The Recognition Surface of a DUF2591 Domain-Containing Protein: A Minibinder Case Study

The target was a DUF2591 domain-containing protein from Gammaproteobacteria, and the binder was a 70-residue minibinder built around two helices. Structure-based predictions, not measurements, supply both the structures and the binding effects reported in this document.

Target: MSEFVEVKTADLVGKALDYATAKAAGIPMFEMGESWPGNAAVTEATKVNPAVICDLKRGLYLEASLRSVPWSPSTDWGQGGPLIEKHAVTLTPFAINFGGAPSYWLVQPWDQQGLAVDGPTALVAACRAIVASVLGETVSVPKELLS

Starting binder: SLEKQIRFFISLMRALARIAGLLAEELEKHAKSGKGPLTEKERKSVEDHLRKLAPHAKQAVRVAKKIAAN

Here is the predicted structure of the unmutated complex.
């Protein structure tokens, strides 16, 4: 269950990126094997503040007051937008597909005190930049999230 | 903070290289497609892409100067 692998922050996508983003945001996390619906520790921890539940079979969930929604800041603006504001990054779009809409992004910390990163969407690149700023160039993630 | 400046410089250079490489890949796909020369719209898009890269290249120079001053 607790098999972790090191991944370059610049390569993070999907569930692995969302996992790392919660870790970088300092959101309490509970992993598979700690139980969830009905777990007293999870229930107590989520009465006031939300937590991210890492269910390696079902994915990532944001849990608060017995309510649960998928945790996906790299694809959900409602979850990723507040993180962009808190971490104060710049977003620069590029239209690399001739004549098309923006399709690639450069993201930088506003004060240049972290790492510049890039990615195929604004949220992916922003989450990568936030992870890089807090956790560095590599991050340890559960192996199951890489598929 | 010299280490932070160097790390930022490296990360910026790597990101810019990937972005420039993606443009090169799109140009290569076009050349292989047999569609002929770029249309005016496509040419403008390439020009706009390069124009947006220039400020970031200047940023990299400024960061490099800060590194050299330490």
């Amino acid at each position: 269950m607790s098999e972790f692998v090191e991944v370059k922050t610049a390569d993070l996508v999907g569930k692995a990126l969302d996992y790392a983003t919660a870790k970088a945001a300092g959101i309490p996390m509970f992993e598979m094997g700690e139980s969830w619906p009905g777990n007293a520790a999870v229930t107590e921890a989520t009465k006031v503040n939300p937590a991210v539940i890492c269910d390696l079979k079902r994915g990532l969930y944001l849990e608060a007051s017995l309510r649960s929604v998928p945790w996906s800041p790299s694809t959900d603006w409602g979850q990723g937008g507040p993180l962009i504001e808190k971490h104060a990054v710049t977003l620069t779009p590029f239209a690399i597909n001739f004549g098309g809409a923006p399709s690639y992004w450069l993201v930088q910390p506003w004060d240049q005190q972290g790492l510049a990163v890039d990615g195929p969407t604004a949220l992916v690149a922003a989450c990568r930049a936030i992870v890089a700023s807090v956790l560095g160039e590599t991050v340890s993630v559960p192996k199951e999230l890489l598929s | 903070s010299l280490e932070k400046q160097i790390r930022f410089f490296i990360s910026l250079m790597r990101a810019l290289a990937r972005i420039a490489g993606l443009l090169a890949e799109e140009l290569e796909k076009h050349a292989k497609s047999g569609k002929g020369p770029l249309t005016e719209k496509e040419r403008k898009s390439v020009e706009d892409h390069l124009r947006k890269l220039a400020p970031h290249a200047k940023q990299a120079v400024r960061v490099a100067k800060k590194i050299a001053a330490n």

The site posed a mixed chemical problem. At one end of the target surface lay exposed nonpolar side chains, chiefly Phe94, Ile96 and Phe98, which call for greasy partners. At the other end, Gln108, Gln112 and the loop from Gly114 to Ala116 offered polar groups and open backbone beside small nonpolar surfaces. Between them sat Asp118, a negative charge needing an answer. In the starting model, binder helix 1 ran the length of the site. Its Phe8, Ser11 and Leu12 met the Gln112 to Ala116 region, Arg18 paired with Asp118, and Leu22 and Leu27 reached the nonpolar end. Binder helix 2 added Ser45, His49, Lys52 and Leu53 around Phe94 to Gly99, and His56 and Gln59 at Gln108. Each design below was compared with the best one so far, called the template; at the outset this was the starting binder.

1. Leu12→Ser, in binder helix 1, was predicted to weaken binding greatly, and the template was kept. Leu12 had rested against the target's Ala116. Ser12 instead formed modelled hydrogen bonds to the backbone of Gly114 and Ala116, while the binder's His56 lost its hydrogen bond to Gln108. The likely reason is that the small polar side chain gave up nonpolar contact that the new hydrogen bonds did not repay.

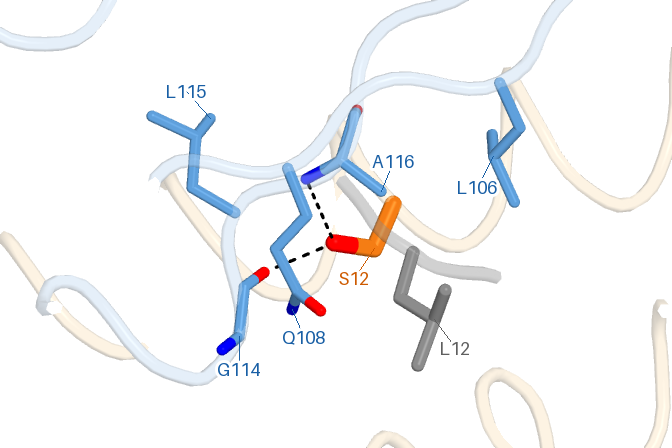
Close-up of Leu12→Ser with target residues Leu106, Gln108, Gly114, Leu115 and Ala116; the old side chain is gray, the new one orange and the target's residues blue. Throughout, dashed lines are the polar contacts of just the one model drawn; the text counts only contacts that most of the models share.

2. As a result of Phe8→Pro, near the start of binder helix 1, predicted affinity decreased greatly, and the template stayed in place. Phe8 had covered the target's Gln112, Leu115 and Ala116 with its aromatic ring. The position of Pro8 could not be modelled reliably, so no replacement contacts can be described. Proline lacks the ring's broad nonpolar surface and fits poorly within a helix, and either property may have contributed.

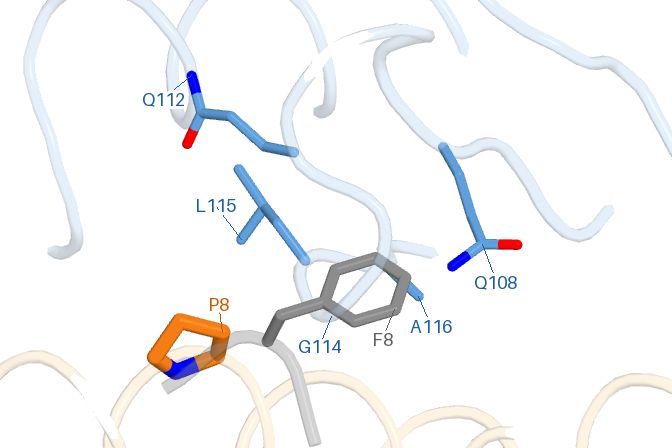
Close-up of Phe8→Pro with target residues Gln108, Gln112, Gly114, Leu115 and Ala116.

3. Entry for Phe8→Tyr combined with Glu26→Leu, both in binder helix 1; relative to the template, predicted binding improved, and this design became the new template. Tyr8 hydrogen-bonded to the target's Gln108 and lay against Pro109 and Gln112. Leu26 kept the contacts of Glu26 with Ile96 and Phe98 and added Asn97. Elsewhere, the binder's Ser45 lost its hydrogen bond to the Gly99 backbone and Val46 its contact with Phe98. A polar group facing Gln108 and a nonpolar one facing Ile96 and Phe98 both make chemical sense, but the paired design cannot show which replacement mattered.

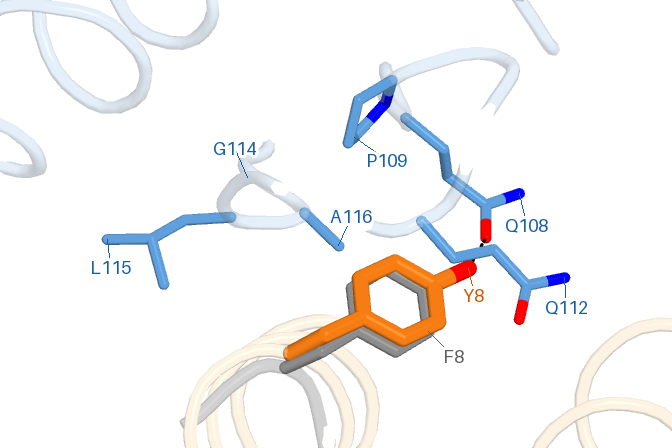
Close-up of Phe8→Tyr with target residues Gln108, Pro109, Gln112, Gly114, Leu115 and Ala116.

4. Ala15→Val, midway along binder helix 1, was predicted to weaken binding greatly, so the template was unchanged. Ala15 had touched only the target's Asp118, whereas Val15 also reached Leu106 and Val117. Around it, Arg18 lost its packing against Asp118 and His49 its contact with Ile96, while Tyr8 gained Leu115. The contact list, richer at the altered position itself, does not account for so large a loss. The added bulk may have fitted badly at a place where alanine had sufficed.

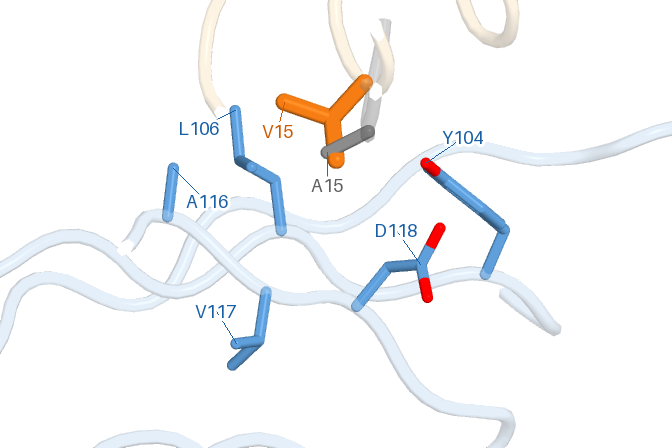
Close-up of Ala15→Val with target residues Tyr104, Leu106, Ala116, Val117 and Asp118.

5. As a result of Arg18→Asp, in binder helix 1, predicted affinity decreased greatly, and the template was retained. Arg18 had packed against the target's Asp118 and formed a salt bridge with it. Asp18 had no reliably modelled position. The probable cause is charge: the replacement removed a positive partner and brought a second negative group towards Asp118.

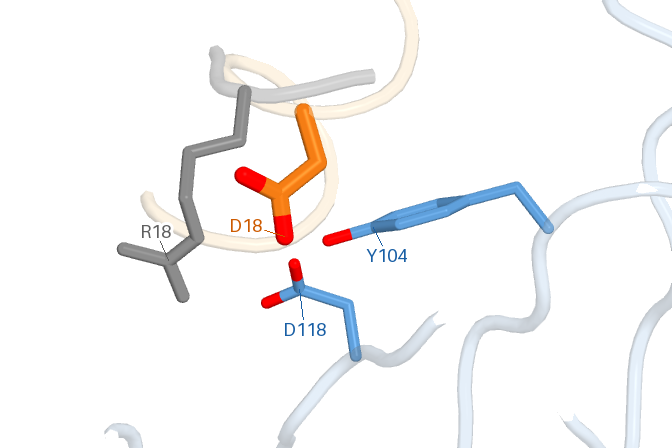
Close-up of Arg18→Asp, laid onto the earlier design's pose, with target residues Tyr104 and Asp118.

6. Entry for Leu26→Arg, in binder helix 1; relative to the template, predicted binding deteriorated, and Leu26 was kept. Leu26 had covered the target's Ile96, Asn97 and Phe98, but Arg26 held on to Phe98 alone. Val46, on binder helix 2, regained contact with Phe98 without making up the difference. A charged side chain was probably a poor substitute for a nonpolar one beside Ile96 and Phe98.

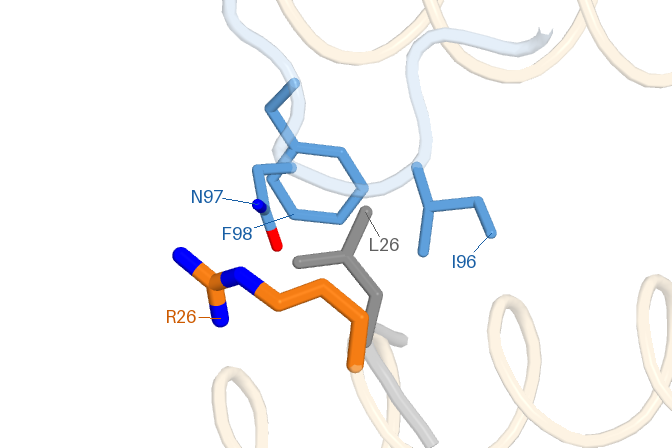
Close-up of Leu26→Arg with target residues Ile96, Asn97 and Phe98.

7. Glu42→Tyr, in binder helix 2, was predicted to weaken binding greatly, and the template was carried on with Glu42. Both side chains lay against the target's Phe98, so the direct contact survived. The recorded change was nearby, where the binder's Ser45 no longer packed on Phe98. That single loss hardly explains a large effect. The larger ring may have disturbed its surroundings, but the contacts do not establish this.

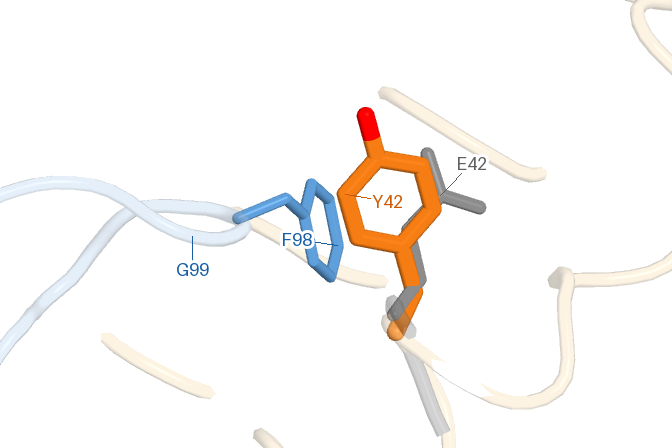
Close-up of Glu42→Tyr with target residues Phe98 and Gly99.

8. As a result of Arg18→Pro, at the binder position opposite Asp118, predicted affinity decreased greatly, and the template did not change. The starting contacts were those of the aspartate design: Arg18 packed against the target's Asp118 and paired with its charge. Pro18 could not be placed with confidence. Like aspartate, proline supplies no positive charge, which offers a reason common to both results; its poor fit within a helix may have added to the harm.

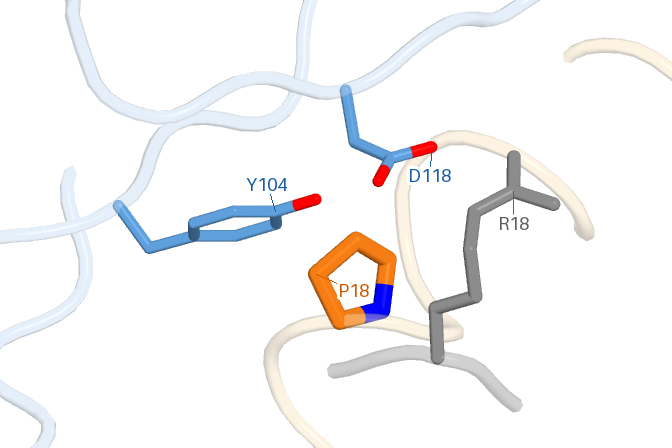
Close-up of Arg18→Pro, laid onto the earlier design's pose, with target residues Tyr104 and Asp118.

9. Entry for Val63→Ile, towards the end of binder helix 2; relative to the template, predicted binding improved, and the design became the new template. Residue 63 made only marginal contact with the target's Gln112, before and after. The larger changes were at Tyr8, which gained Gly114, Leu115 and Ala116, while His56 lost its hydrogen bond to Gln108. The slightly larger nonpolar side chain may therefore have acted indirectly, though the contacts do not show how.

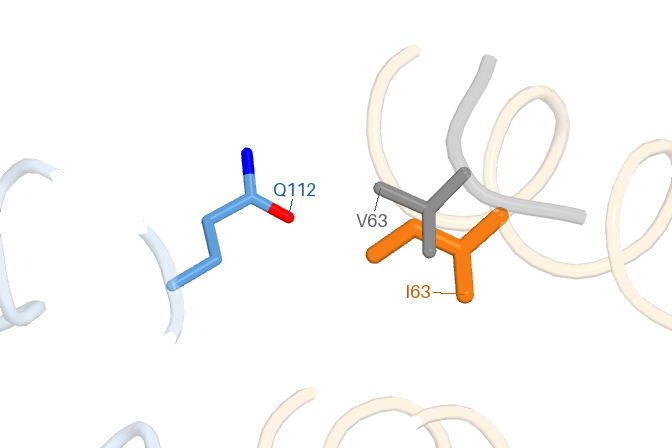
Close-up of Val63→Ile with target residue Gln112.

10. Leu53→Arg, in binder helix 2, was predicted to weaken binding greatly, and the template kept its leucine. Leu53 had packed against the target's Phe94; Arg53 found no lasting contact with the target. Lys52 gained a hydrogen bond to the Pro93 backbone, but Tyr8 lost Gly114. The simplest inference is that a charged side chain could not replace nonpolar cover over Phe94.

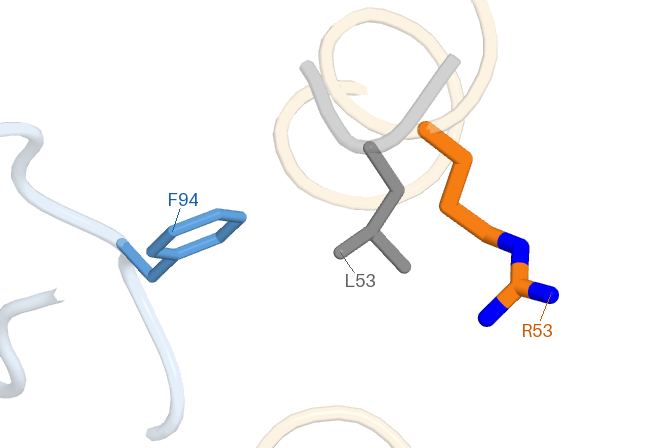
Close-up of Leu53→Arg with target residue Phe94.

11. As a result of Tyr8→Leu combined with His30→Ile, both in binder helix 1, predicted affinity decreased greatly, and neither replacement was carried forward. Tyr8 had hydrogen-bonded to the target's Gln108 and packed along Pro109, Gln112, Gly114, Leu115 and Ala116, while His30 had rested on Phe98. Neither new side chain had a dependable modelled position. Leucine has no hydroxyl group with which to keep the Gln108 hydrogen bond, a plausible part of the loss, but the share due to each replacement remains unknown.

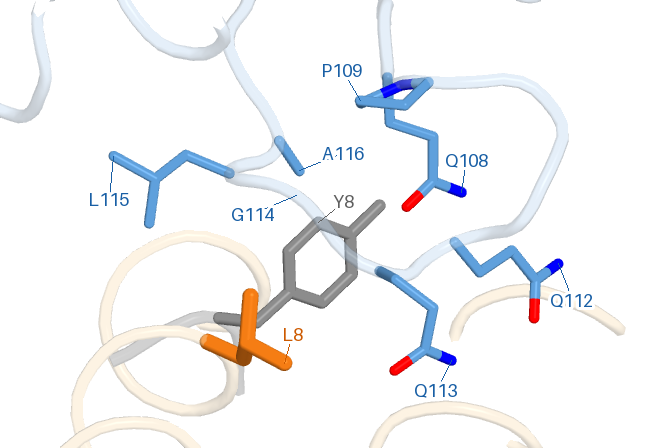
Close-up of Tyr8→Leu with target residues Gln108, Pro109, Gln112, Gln113, Gly114, Leu115 and Ala116.

12. Entry for Leu22→Val, in binder helix 1; relative to the template, predicted binding deteriorated, and Leu22 remained. Leu22 had bridged the target's Ile96 and Tyr104, whereas Val22 met only Ile96. His30 also lost Phe98, although Lys52 gained a hydrogen bond to the Pro93 backbone. Valine is nonpolar too, so the shorter side chain, with its lost reach to Tyr104, is the likelier cause.

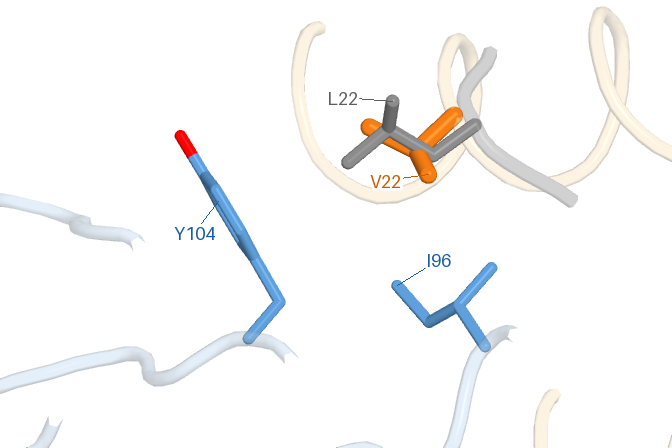
Close-up of Leu22→Val with target residues Ile96 and Tyr104.

13. Gln59→His, in binder helix 2, was predicted to weaken binding, and the template was left as it stood. Gln59 had hydrogen-bonded to the target's Gln108. His59 packed against Gln112 instead, and Tyr8 lost its contact with Gly114. The loss of a well-matched polar pairing with Gln108 probably outweighed the new contact.

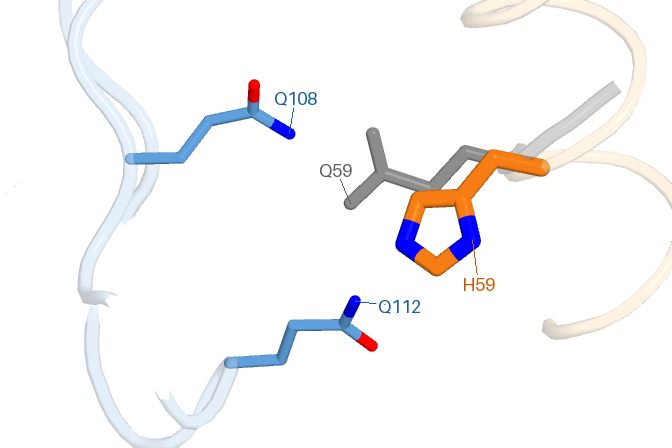
Close-up of Gln59→His with target residues Gln108 and Gln112.

14. As a result of Lys4→Gln, near the beginning of binder helix 1, predicted affinity held about level, and the template was not replaced. Lys4 had only grazed the target's Gln113. Gln4 formed a hydrogen bond to the Gly114 backbone, and His56 gained one to Gln108. These additions brought no clear predicted benefit, perhaps because polar groups at an interface must also give up water.

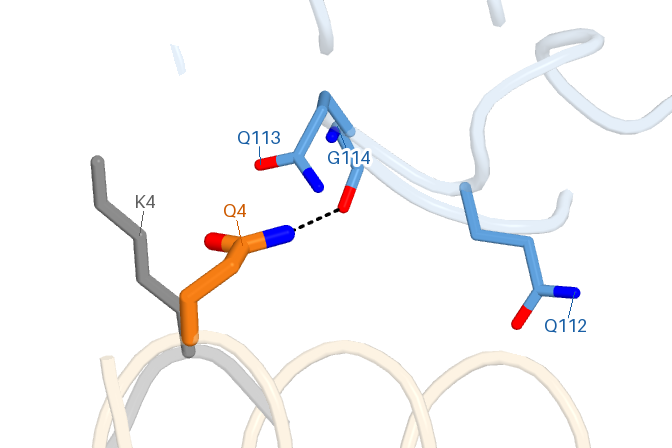
Close-up of Lys4→Gln with target residues Gln112, Gln113 and Gly114.

15. Entry for His49→Val, in binder helix 2; relative to the template, predicted binding improved, and this design became the template. His49 had packed against the target's Ala95, while Val49 made only light contact with Phe94, Ala95 and Ile96. Its neighbours changed more: Leu23 and Leu26 gained Ile96, and Lys52 gained a hydrogen bond to the Pro93 backbone, though Ser45 lost one to the Asn97 backbone. A smaller, nonpolar side chain probably suited these surroundings better than histidine.

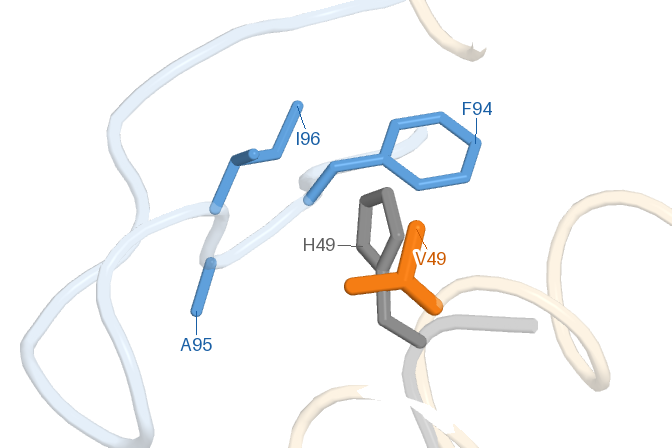
Close-up of His49→Val with target residues Phe94, Ala95 and Ile96.

16. Leu27→Val, in binder helix 1, was predicted to have almost no effect on binding, so the template kept Leu27. Leu27 had packed against the target's Phe98, and Val27 made no lasting contact with the target. The lost contact was evidently of little consequence in the prediction, perhaps because several other binder residues still surrounded Phe98.

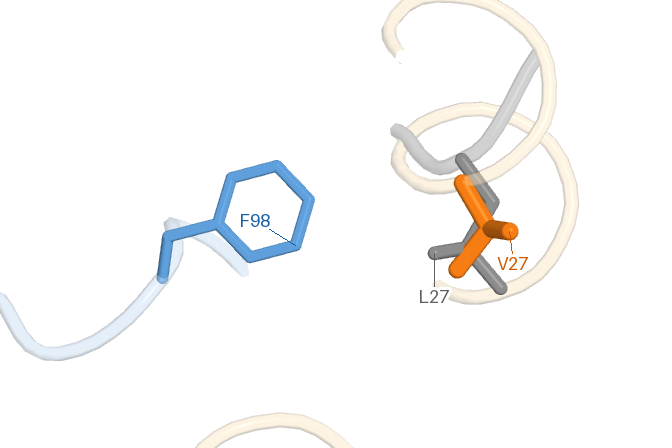
Close-up of Leu27→Val with target residue Phe98.

The best design overall was therefore the one completed by His49→Val. It combined Phe8→Tyr, Glu26→Leu, Val63→Ile and His49→Val, and its predicted binding was far better than that of the starting binder.

Final binder: SLEKQIRYFISLMRALARIAGLLAELLEKHAKSGKGPLTEKERKSVEDVLRKLAPHAKQAVRIAKKIAAN

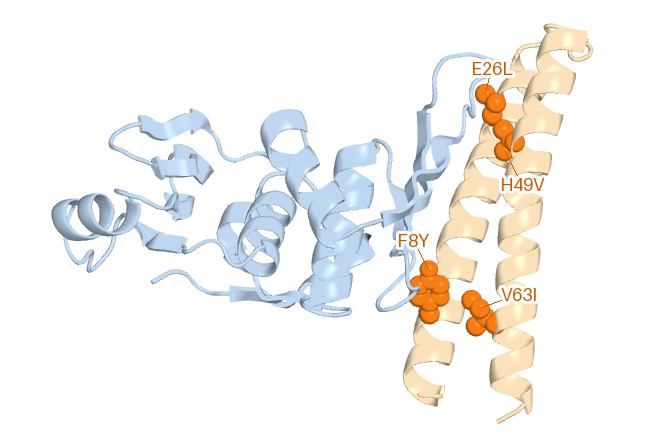
The whole final complex, with the target in pale blue, the binder in pale orange, and the side chains that differ from the start shown as orange spheres.

What this target wants from a binder, as far as the predictions go, is a nonpolar face at one end, a positive charge in the middle and a mixed aromatic and polar patch at the other end. Around the target's Phe94, Ile96, Phe98 and Tyr104, they favor leucine at binder positions 22, 26 and 53. Arginine was unfavorable at 26 and 53, and valine fell short at 22. The advantage of leucine over the original glutamate at 26 is less certain, because that change arrived together with Tyr8. Valine was preferred to histidine at 49, while position 27 tolerated either leucine or valine.

Opposite the target's Asp118, the predictions favor arginine at binder position 18; aspartate and proline both fared badly. Alanine suited position 15 better than valine, a warning that extra contacts do not guarantee a better fit. Near Gln108 and the Gly114 to Ala116 loop, they favor leucine over serine at 12, glutamine over histidine at 59, and an aromatic residue at 8. Tyrosine is the choice present in the best design, but its edge over phenylalanine was never separated from Leu26, nor was the failure of leucine there separated from Ile30.

Two further preferences have less obvious causes: glutamate over tyrosine at 42, and isoleucine over valine at 63. The binder's Ser11, Ser45, Lys52 and His56 also make modelled polar contacts with the target, but none was varied, so their importance remains open. The predictions advise against placing charge over the target's nonpolar patch, removing the positive partner of Asp118, adding bulk at position 15, or judging a replacement by its number of hydrogen bonds alone.